# Editing a minibinder against a NifU domain protein

The target is the NIF system FeS cluster assembly NifU C-terminal domain-containing protein from unclassified Elusimicrobiota.

Target sequence: MPGFYRKKRRKVGPSKNEEKVRRGMAADQQANTAGSLSSRFPSVRGVRVRIAINSLQGVTLDETETVLGPNDAFIIEADCPGRCGSGSFDFAEQVSEALSRLEEEGTAEATCLEPHYGGGSDACGCVARCAFAAEIAPS

Starting binder: SRYGWRVLRQMRRPVPRLVKLARKGDKEALEFLIEKRDDLEDSFNIFLEFNAGGMSPEEEQIKAEFQKLIAETDAAIAAVEAQ

Backbone model:
């Protein structure tokens, strides 16, 4: 009887998925110490984040608003609602750069490059636009 | 601890569509399904690693949902490969 064979990923080192999941788990676990908003940005009292996601055709597919308080983990992510199924957007770096400059507001944009999970060669093409507003303690 | 729910949500979204396509003979969809299954197992192992010191009731629920999704995905792959 022939044996069953299933292709398995054989990578040396962590995959892109593993790196993302480890980073998210670590940030969530450390929110009360090194990974929280206040520990990273002592002058920032809170951050309101709105993420709007449009299809390639410009149709709004999702819009969310999150408020980060001082003890919240500094995680600014959104799931892509497109047909890619697994796409995501991470704005933590861009917002972090703005907050380190004590900017009270800003925007960032990203495009989902994951393939459609229903076939075809085109990328998902959803665009996420992040707008944030920060409450910064007066000097 | 709650990041596990986010991982589960992300992993659940593509599976039904990929299974449907794979059942129709789409080999690329089957390969993507297998890749997502492997990512799911890796993500589950990382979740277990971060919770090795003990689990809250919510974390036990997340664990059970990972196990269920892996089992369902494995069953779907096996069914497609048997065609």
């Amino acid at each position: 009887m022939p044996g069953f064979y299933r292709k398995k990923r054989r990578k040396v080192g962590p995959s892109k998925n593993e790196e993302k999941v480890r980073r998210g788990m670590a940030a969530d676990q450390q929110a009360n110490t090194a990974g929280s908003l206040s520990s990273r940005f002592p002058s920032v009292r809170g951050v309101r984040v709105r993420i709007a996601i449009n299809s390639l055709q410009g149709v709004t597919l999702d819009e969310t608003e999150t408020v980060l308080g001082p003890n919240d983990a500094f995680i600014i992510e959104a799931d892509c609602p497109g047909r890619c199924g697994s796409g995501s957007f991470d704005f933590a770096e861009q917002v972090s750069e703005a907050l380190s400059r004590l900017e009270e507001e800003g925007t960032a944009e990203a495009t989902c490059l994951e393939p459609h999970y229903g076939g075809g060669s085109d990328a998902c093409g959803c665009v996420a636009r992040c707008a944030f507003a920060a409450e910064i303690a007066p000097s | 601890s709650r990041y596990g729910w986010r991982v589960l949500r992300q992993m659940r979204r593509p599976v039904p569509r990929l299974v449907k396509l794979a059942r129709k003979g789409d080999k690329e969809a089957l390969e993507f399904l297998i890749e997502k299954r492997d990512d799911l197992e890796d993500s589950f192992n990382i979740f277990l690693e971060f919770n090795a010191g003990g689990m809250s009731p919510e974390e036990e629920q997340i664990k059970a949902e990972f196990q269920k999704l892996i089992a369902e995905t494995d069953a779907a792959i096996a069914a497609v490969e048997a065609q």

All structures here, and all verdicts on whether an edit helps, harms or preserves binding, are computed rather than measured.

1. The starting binder is the first template, and it receives Y3→F, R6→H and R13→M in helix 1. Y3 rests against target G24, M25 and D28, binder R6 forms salt bridges with target E77 and D79, and R13 hydrogen-bonds to the target backbone from C80 to G82. Computed binding goes down. The variant cannot be placed reliably; lost arginine contacts are a plausible cause, but the three edits cannot be separated.

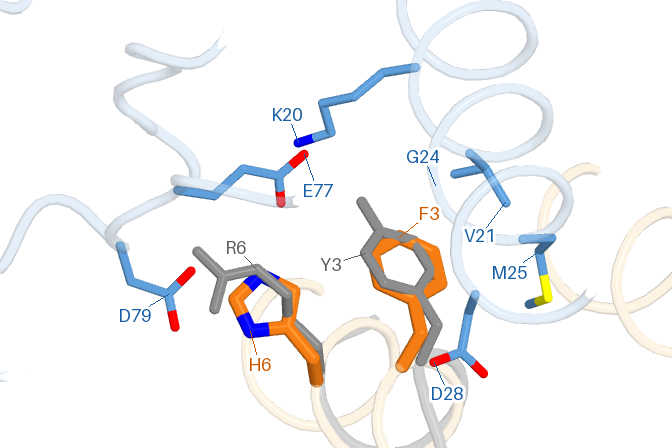
Y3→F and R6→H overlaid on the template's pose, with old side chains gray, new ones orange, and target residues including M25, D28, E77 and D79 blue. In every panel, a dashed line is a polar contact in that particular model; a bond that most other predictions lack is treated as absent in the text.

2. This variant combines Q10→L, L21→V and D39→Y. Q10 hydrogen-bonds to target K20, L21 grazes target Y117, and D39 shares a backbone hydrogen bond with target N17. It comes out behind in the prediction. No dependable binding pose emerges, and no single edit can be blamed.

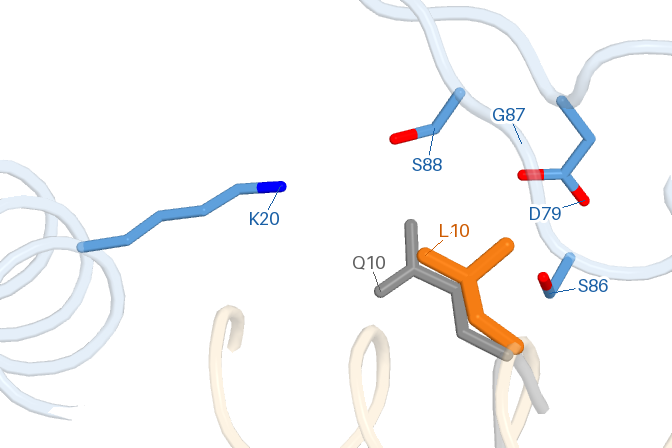
Q10→L near target K20, D79 and S86.

3. R37→L replaces a helix 2 arginine that has no lasting contact with the target. Computed binding holds about level, and the template stays. The leucine only brushes target R6, probably too lightly to matter.

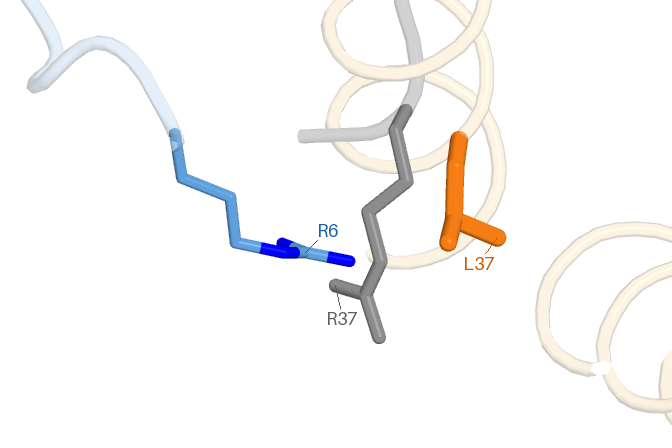
R37→L beside target R6.

4. R13→L changes the arginine that lies against target P81 and bonds to the surrounding backbone. The variant is inferior by the score. Its placement is uncertain, perhaps because a leucine side chain, like the earlier methionine, cannot donate hydrogen bonds to that loop.

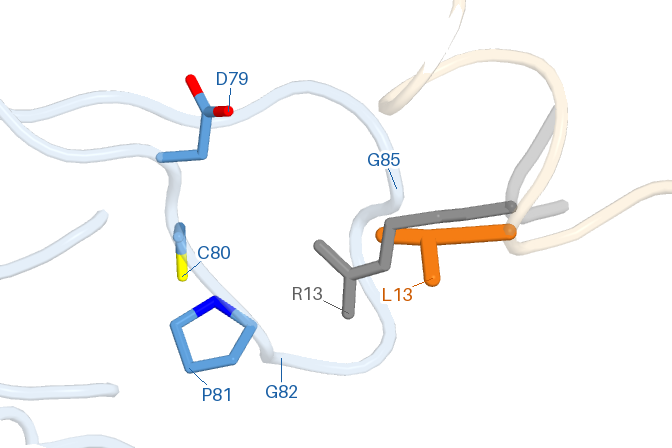
R13→L by target C80, P81 and G82.

5. I46→V shortens a helix 2 side chain nestled against target E18, V21 and R22. The prediction is essentially a tie, so the edit is set aside. Valine reaches the same three residues, suggesting that isoleucine's extra carbon is dispensable.

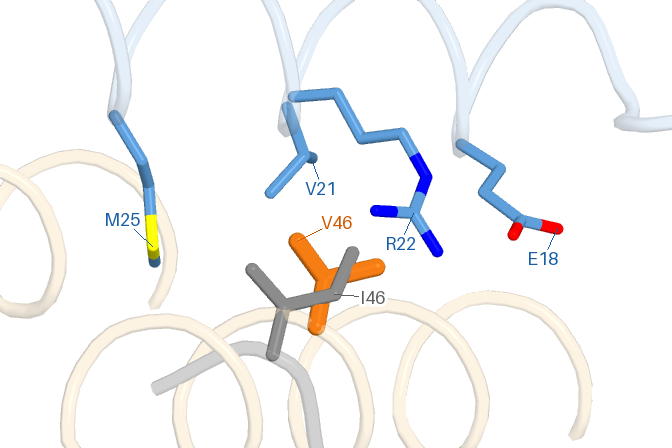
I46→V facing target E18, V21, R22 and M25.

6. Y3→Q swaps the ring lying on target G24, M25 and D28 for a flexible amide. Computed binding goes up, and this variant becomes the template. Q3 still touches target G24 and M25 and has a backbone hydrogen bond with target D28. Farther away, binder D26 and E28 reach target Y117, and binder K36 bonds to the backbone of target C84. The slimmer side chain may let the whole binder settle differently.

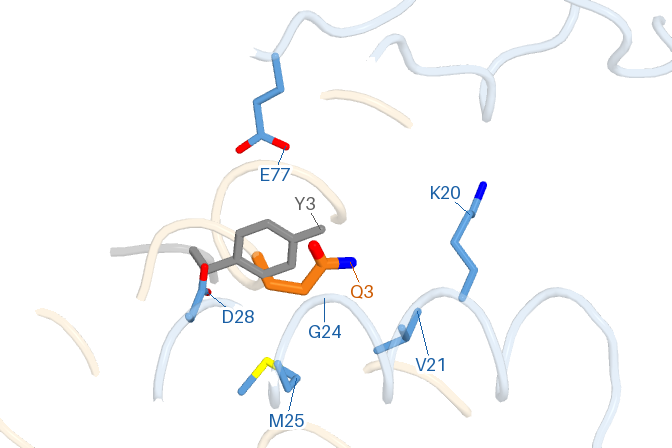
Y3→Q among target G24, M25 and D28.

7. Q67→K adds a positive charge in helix 3, where the glutamine has no regular target partner. Computed binding is about unchanged, and the template keeps Q67. Lysine finds no partner either, which likely explains the result.

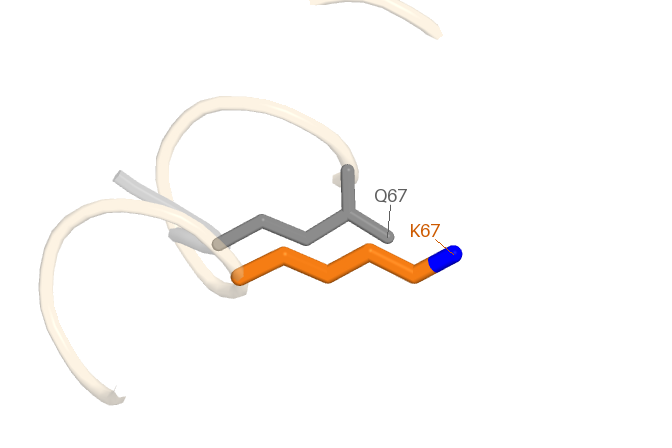
Q67→K, with no target residue close enough to draw.

8. D42→E lengthens a helix 2 acid that pairs with target K8 and R10 but also sits against the negatively charged target E18. The variant comes out roughly even and is not adopted. Glutamate trades the salt bridges for hydrogen bonds to target S15, N17 and the E18 backbone, while the like charges remain close. Gains and losses seem to cancel.

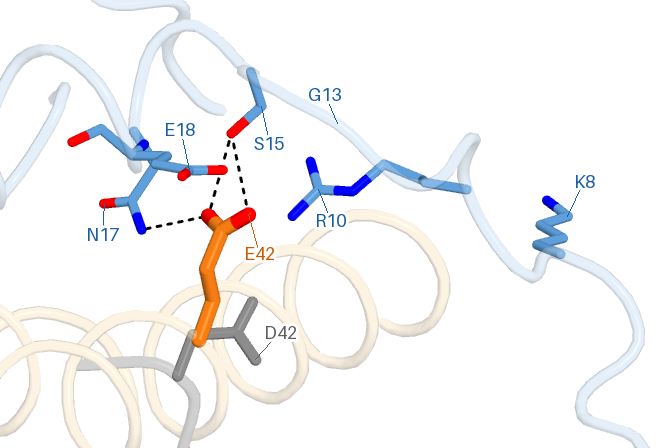
D42→E with target K8, R10, S15, N17 and E18.

9. G4→A, L21→D and I46→V arrive together. G4 skims target M25, L21 leans on target Y117, and I46 meets target E18, V21 and R22. This variant is superior by the score, and all three edits enter the template. A4 and V46 keep their predecessors' contacts, whereas D21 hydrogen-bonds to target Y117. That bond is an appealing explanation, though this variant alone cannot assign credit.

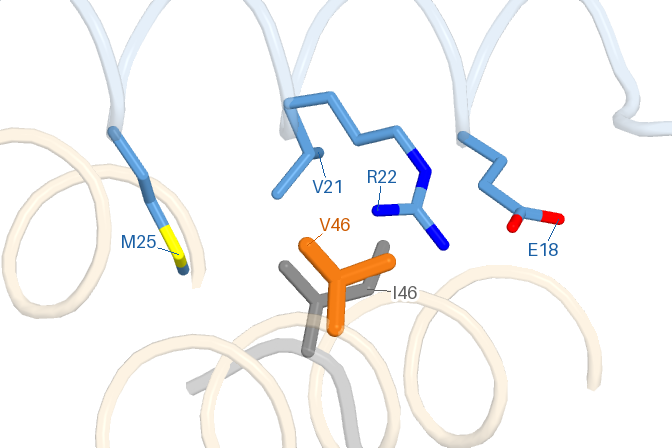
I46→V against target E18, V21, R22 and M25.

10. P14→A replaces a proline within helix 1 that only grazes target G85. The variant comes out far ahead in the prediction and takes over as the template. Alanine touches the target just as lightly, but binder R17 now bonds to the backbone of target G82 and no longer crowds the positive target R83. Proline lacks the backbone NH that a helix uses for hydrogen bonding, so the gain may come from a more regular helix.

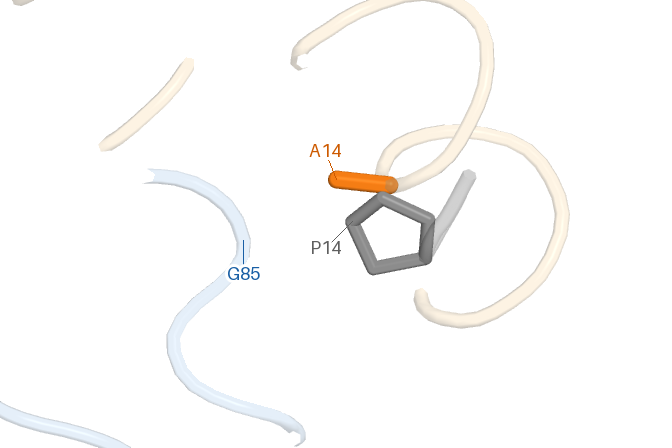
P14→A next to target G85.

11. F32→A removes a helix 2 ring that sits among target C84, P115, H116 and Y117. Computed binding goes down sharply. Of those four, alanine reaches only Y117, presumably leaving a gap where the ring spanned two target loops.

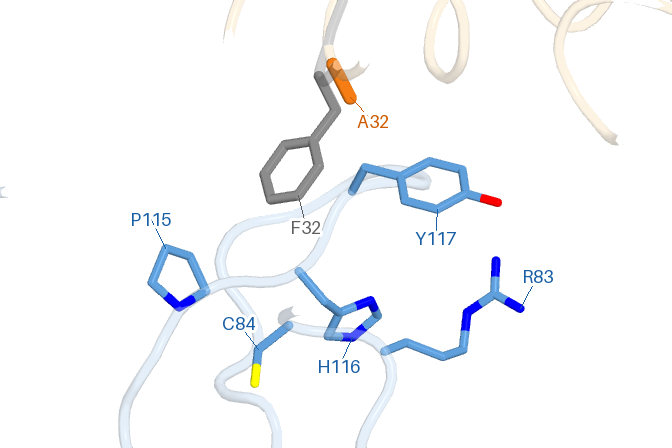
F32→A with target C84, P115, H116 and Y117.

12. This variant carries A4→V, E28→S and F32→N. A4 brushes target M25, E28 bonds to the backbone of target G118, and F32 lies against target C84 and P115 through Y117. By the score it is far inferior, and no trustworthy pose is found. Losing the ring could be enough, judging by F32→A, but the other edits may contribute.

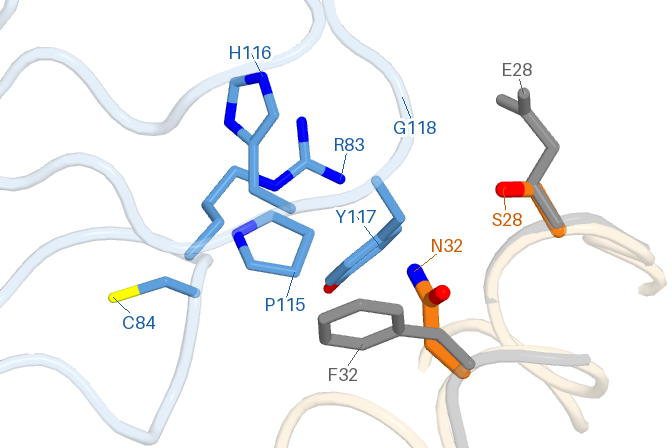
F32→N and E28→S overlaid on the template's pose, near target C84, Y117 and G118.

13. R37→I alters an arginine that, in the current template, lightly touches target Y5. The variant comes out behind in the prediction. Isoleucine skims target R9, and binder E41 and D74 gain salt bridges with target R6. These contacts do not explain the decline, especially as leucine was tolerated in an earlier template.

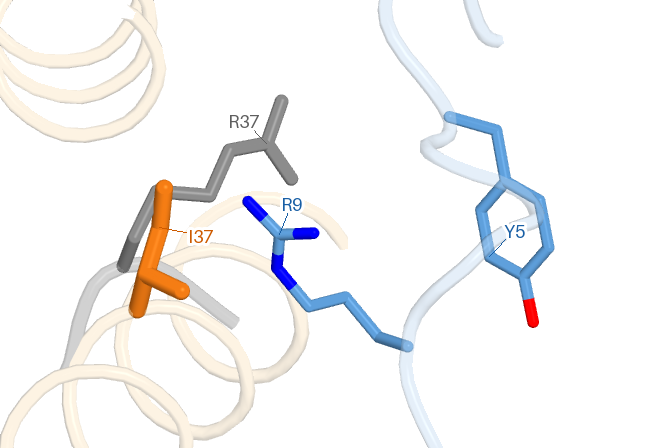
R37→I near target Y5 and R9.

14. D39→H replaces the helix 2 aspartate that presses against target N17 and shares a backbone hydrogen bond with it. Computed binding goes down by a wide margin. Histidine still touches target N17, but the hydrogen bond disappears, as do those from binder S43 to target N17 and from binder R17 to target G82. A bulky ring may disturb this polar patch, which would also fit the variant containing D39→Y.

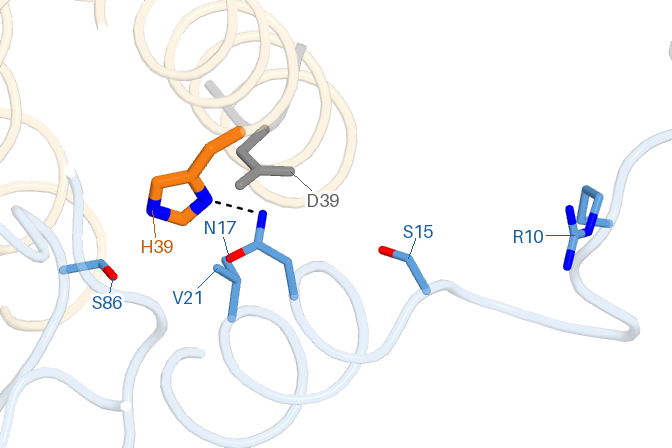
D39→H with target S15, N17, V21 and S86.

15. V46→R puts a long, charged side chain where valine meets target E18, V21 and R22. The prediction leaves this variant far behind, without a reliable pose. Arginine is probably too large for a spot that accepts valine and isoleucine, and target R22 may repel it.

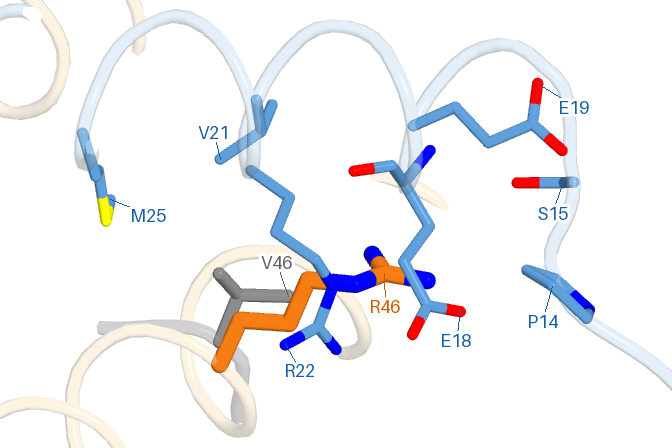
V46→R overlaid on the template's pose, by target E18, V21 and R22.

16. Q3→Y returns tyrosine to a position where glutamine touches target V21, G24 and M25 and has a backbone hydrogen bond with target D28. The result is inferior by the score, so Q3 stays. Tyrosine makes the same contacts, but binder D39 and S43 lose their hydrogen bonds to target N17. This again suggests that position 3 influences how the whole binder sits.

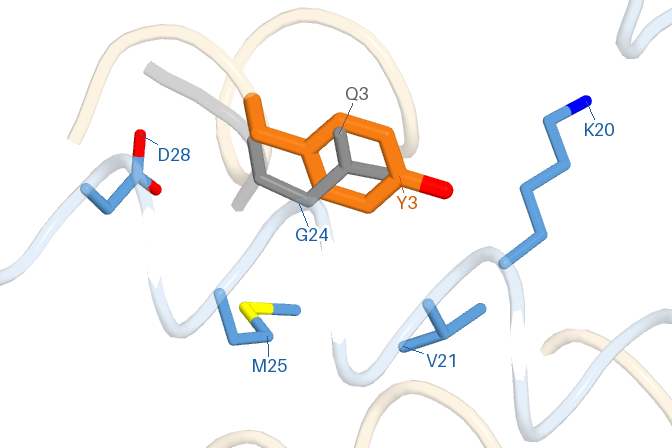
Q3→Y among target V21, G24, M25 and D28.

17. F32→M offers a flexible hydrophobic chain in place of the ring contacting target C84, P115, H116 and Y117. Computed binding goes down steeply. Like alanine, methionine retains only target Y117, so the site appears to need the ring's broad, flat shape as well as its hydrophobicity.

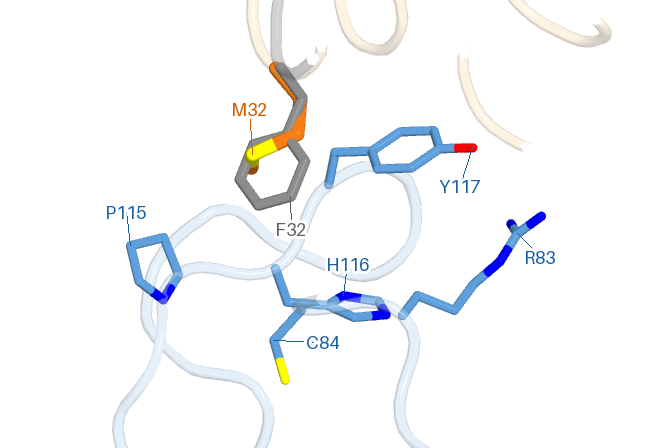
F32→M beside target C84, P115, H116 and Y117.

18. D21→L restores leucine where aspartate forms a salt bridge with target R83 and both touches and hydrogen-bonds to target Y117. The variant comes out behind in the prediction. Leucine still leans on the tyrosine but makes neither polar contact, and binder R17 and E28 lose their bonds to the target backbone. This isolates one edit from variant 9 and suggests that the carboxylate contributes in its own right.

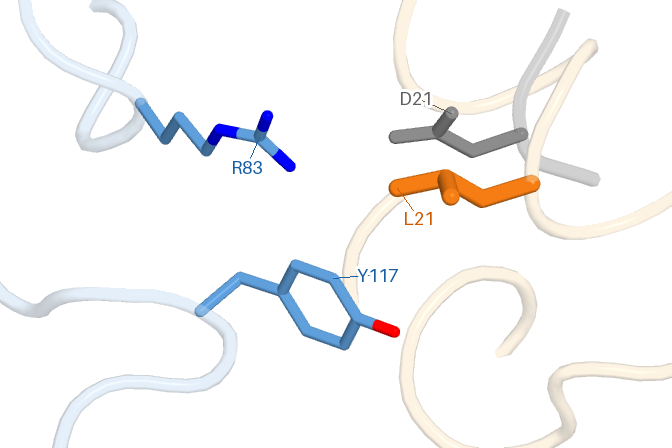
D21→L with target R83 and Y117.

The best design overall is variant 10, which carries Y3→Q, G4→A, P14→A, L21→D and I46→V. It is far superior to the starting binder by the score, and its interface is predicted with confidence.

Final binder: SRQAWRVLRQMRRAVPRLVKDARKGDKEALEFLIEKRDDLEDSFNVFLEFNAGGMSPEEEQIKAEFQKLIAETDAAIAAVEAQ

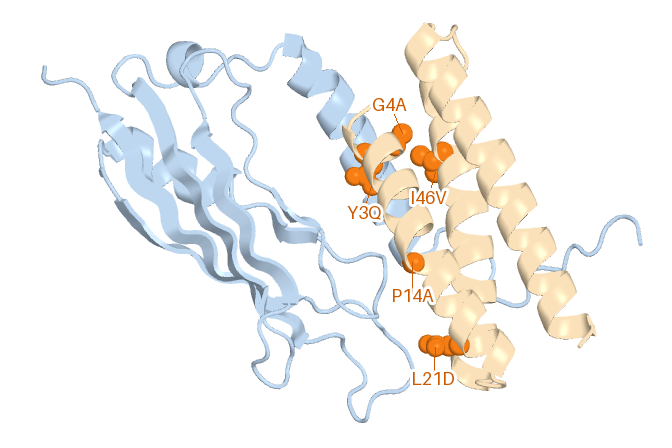
The final complex, with the target pale blue, the binder pale orange, and side chains that differ from the start as orange spheres.

What does this target want from a binder? At its loops, the predictions favor phenylalanine at binder position 32, covering target C84 and P115 through Y117, and aspartate at 21, pairing with target R83 and Y117. Along the target helix, they favor aspartate at binder position 39 beside target N17, compact valine or isoleucine at 46, and glutamine over tyrosine at 3. Alanine is strongly preferred to proline at 14, probably for the shape of helix 1.

The modelled interface also includes binder F47 and F50 against target M25, and salt bridges from binder R2, R6 and R9 to the target's acidic E77 and D79, though none of these positions is tested alone. Binder positions 42 and 67 tolerate the substitutions tried.

The predictions argue against giving up the binder's ring at 32, or placing histidine at 39, arginine at 46 or isoleucine at 37. They also favor keeping arginine at 13, at least in the starting binder, where it supplies hydrogen bonds to a target loop that a hydrophobic side chain cannot.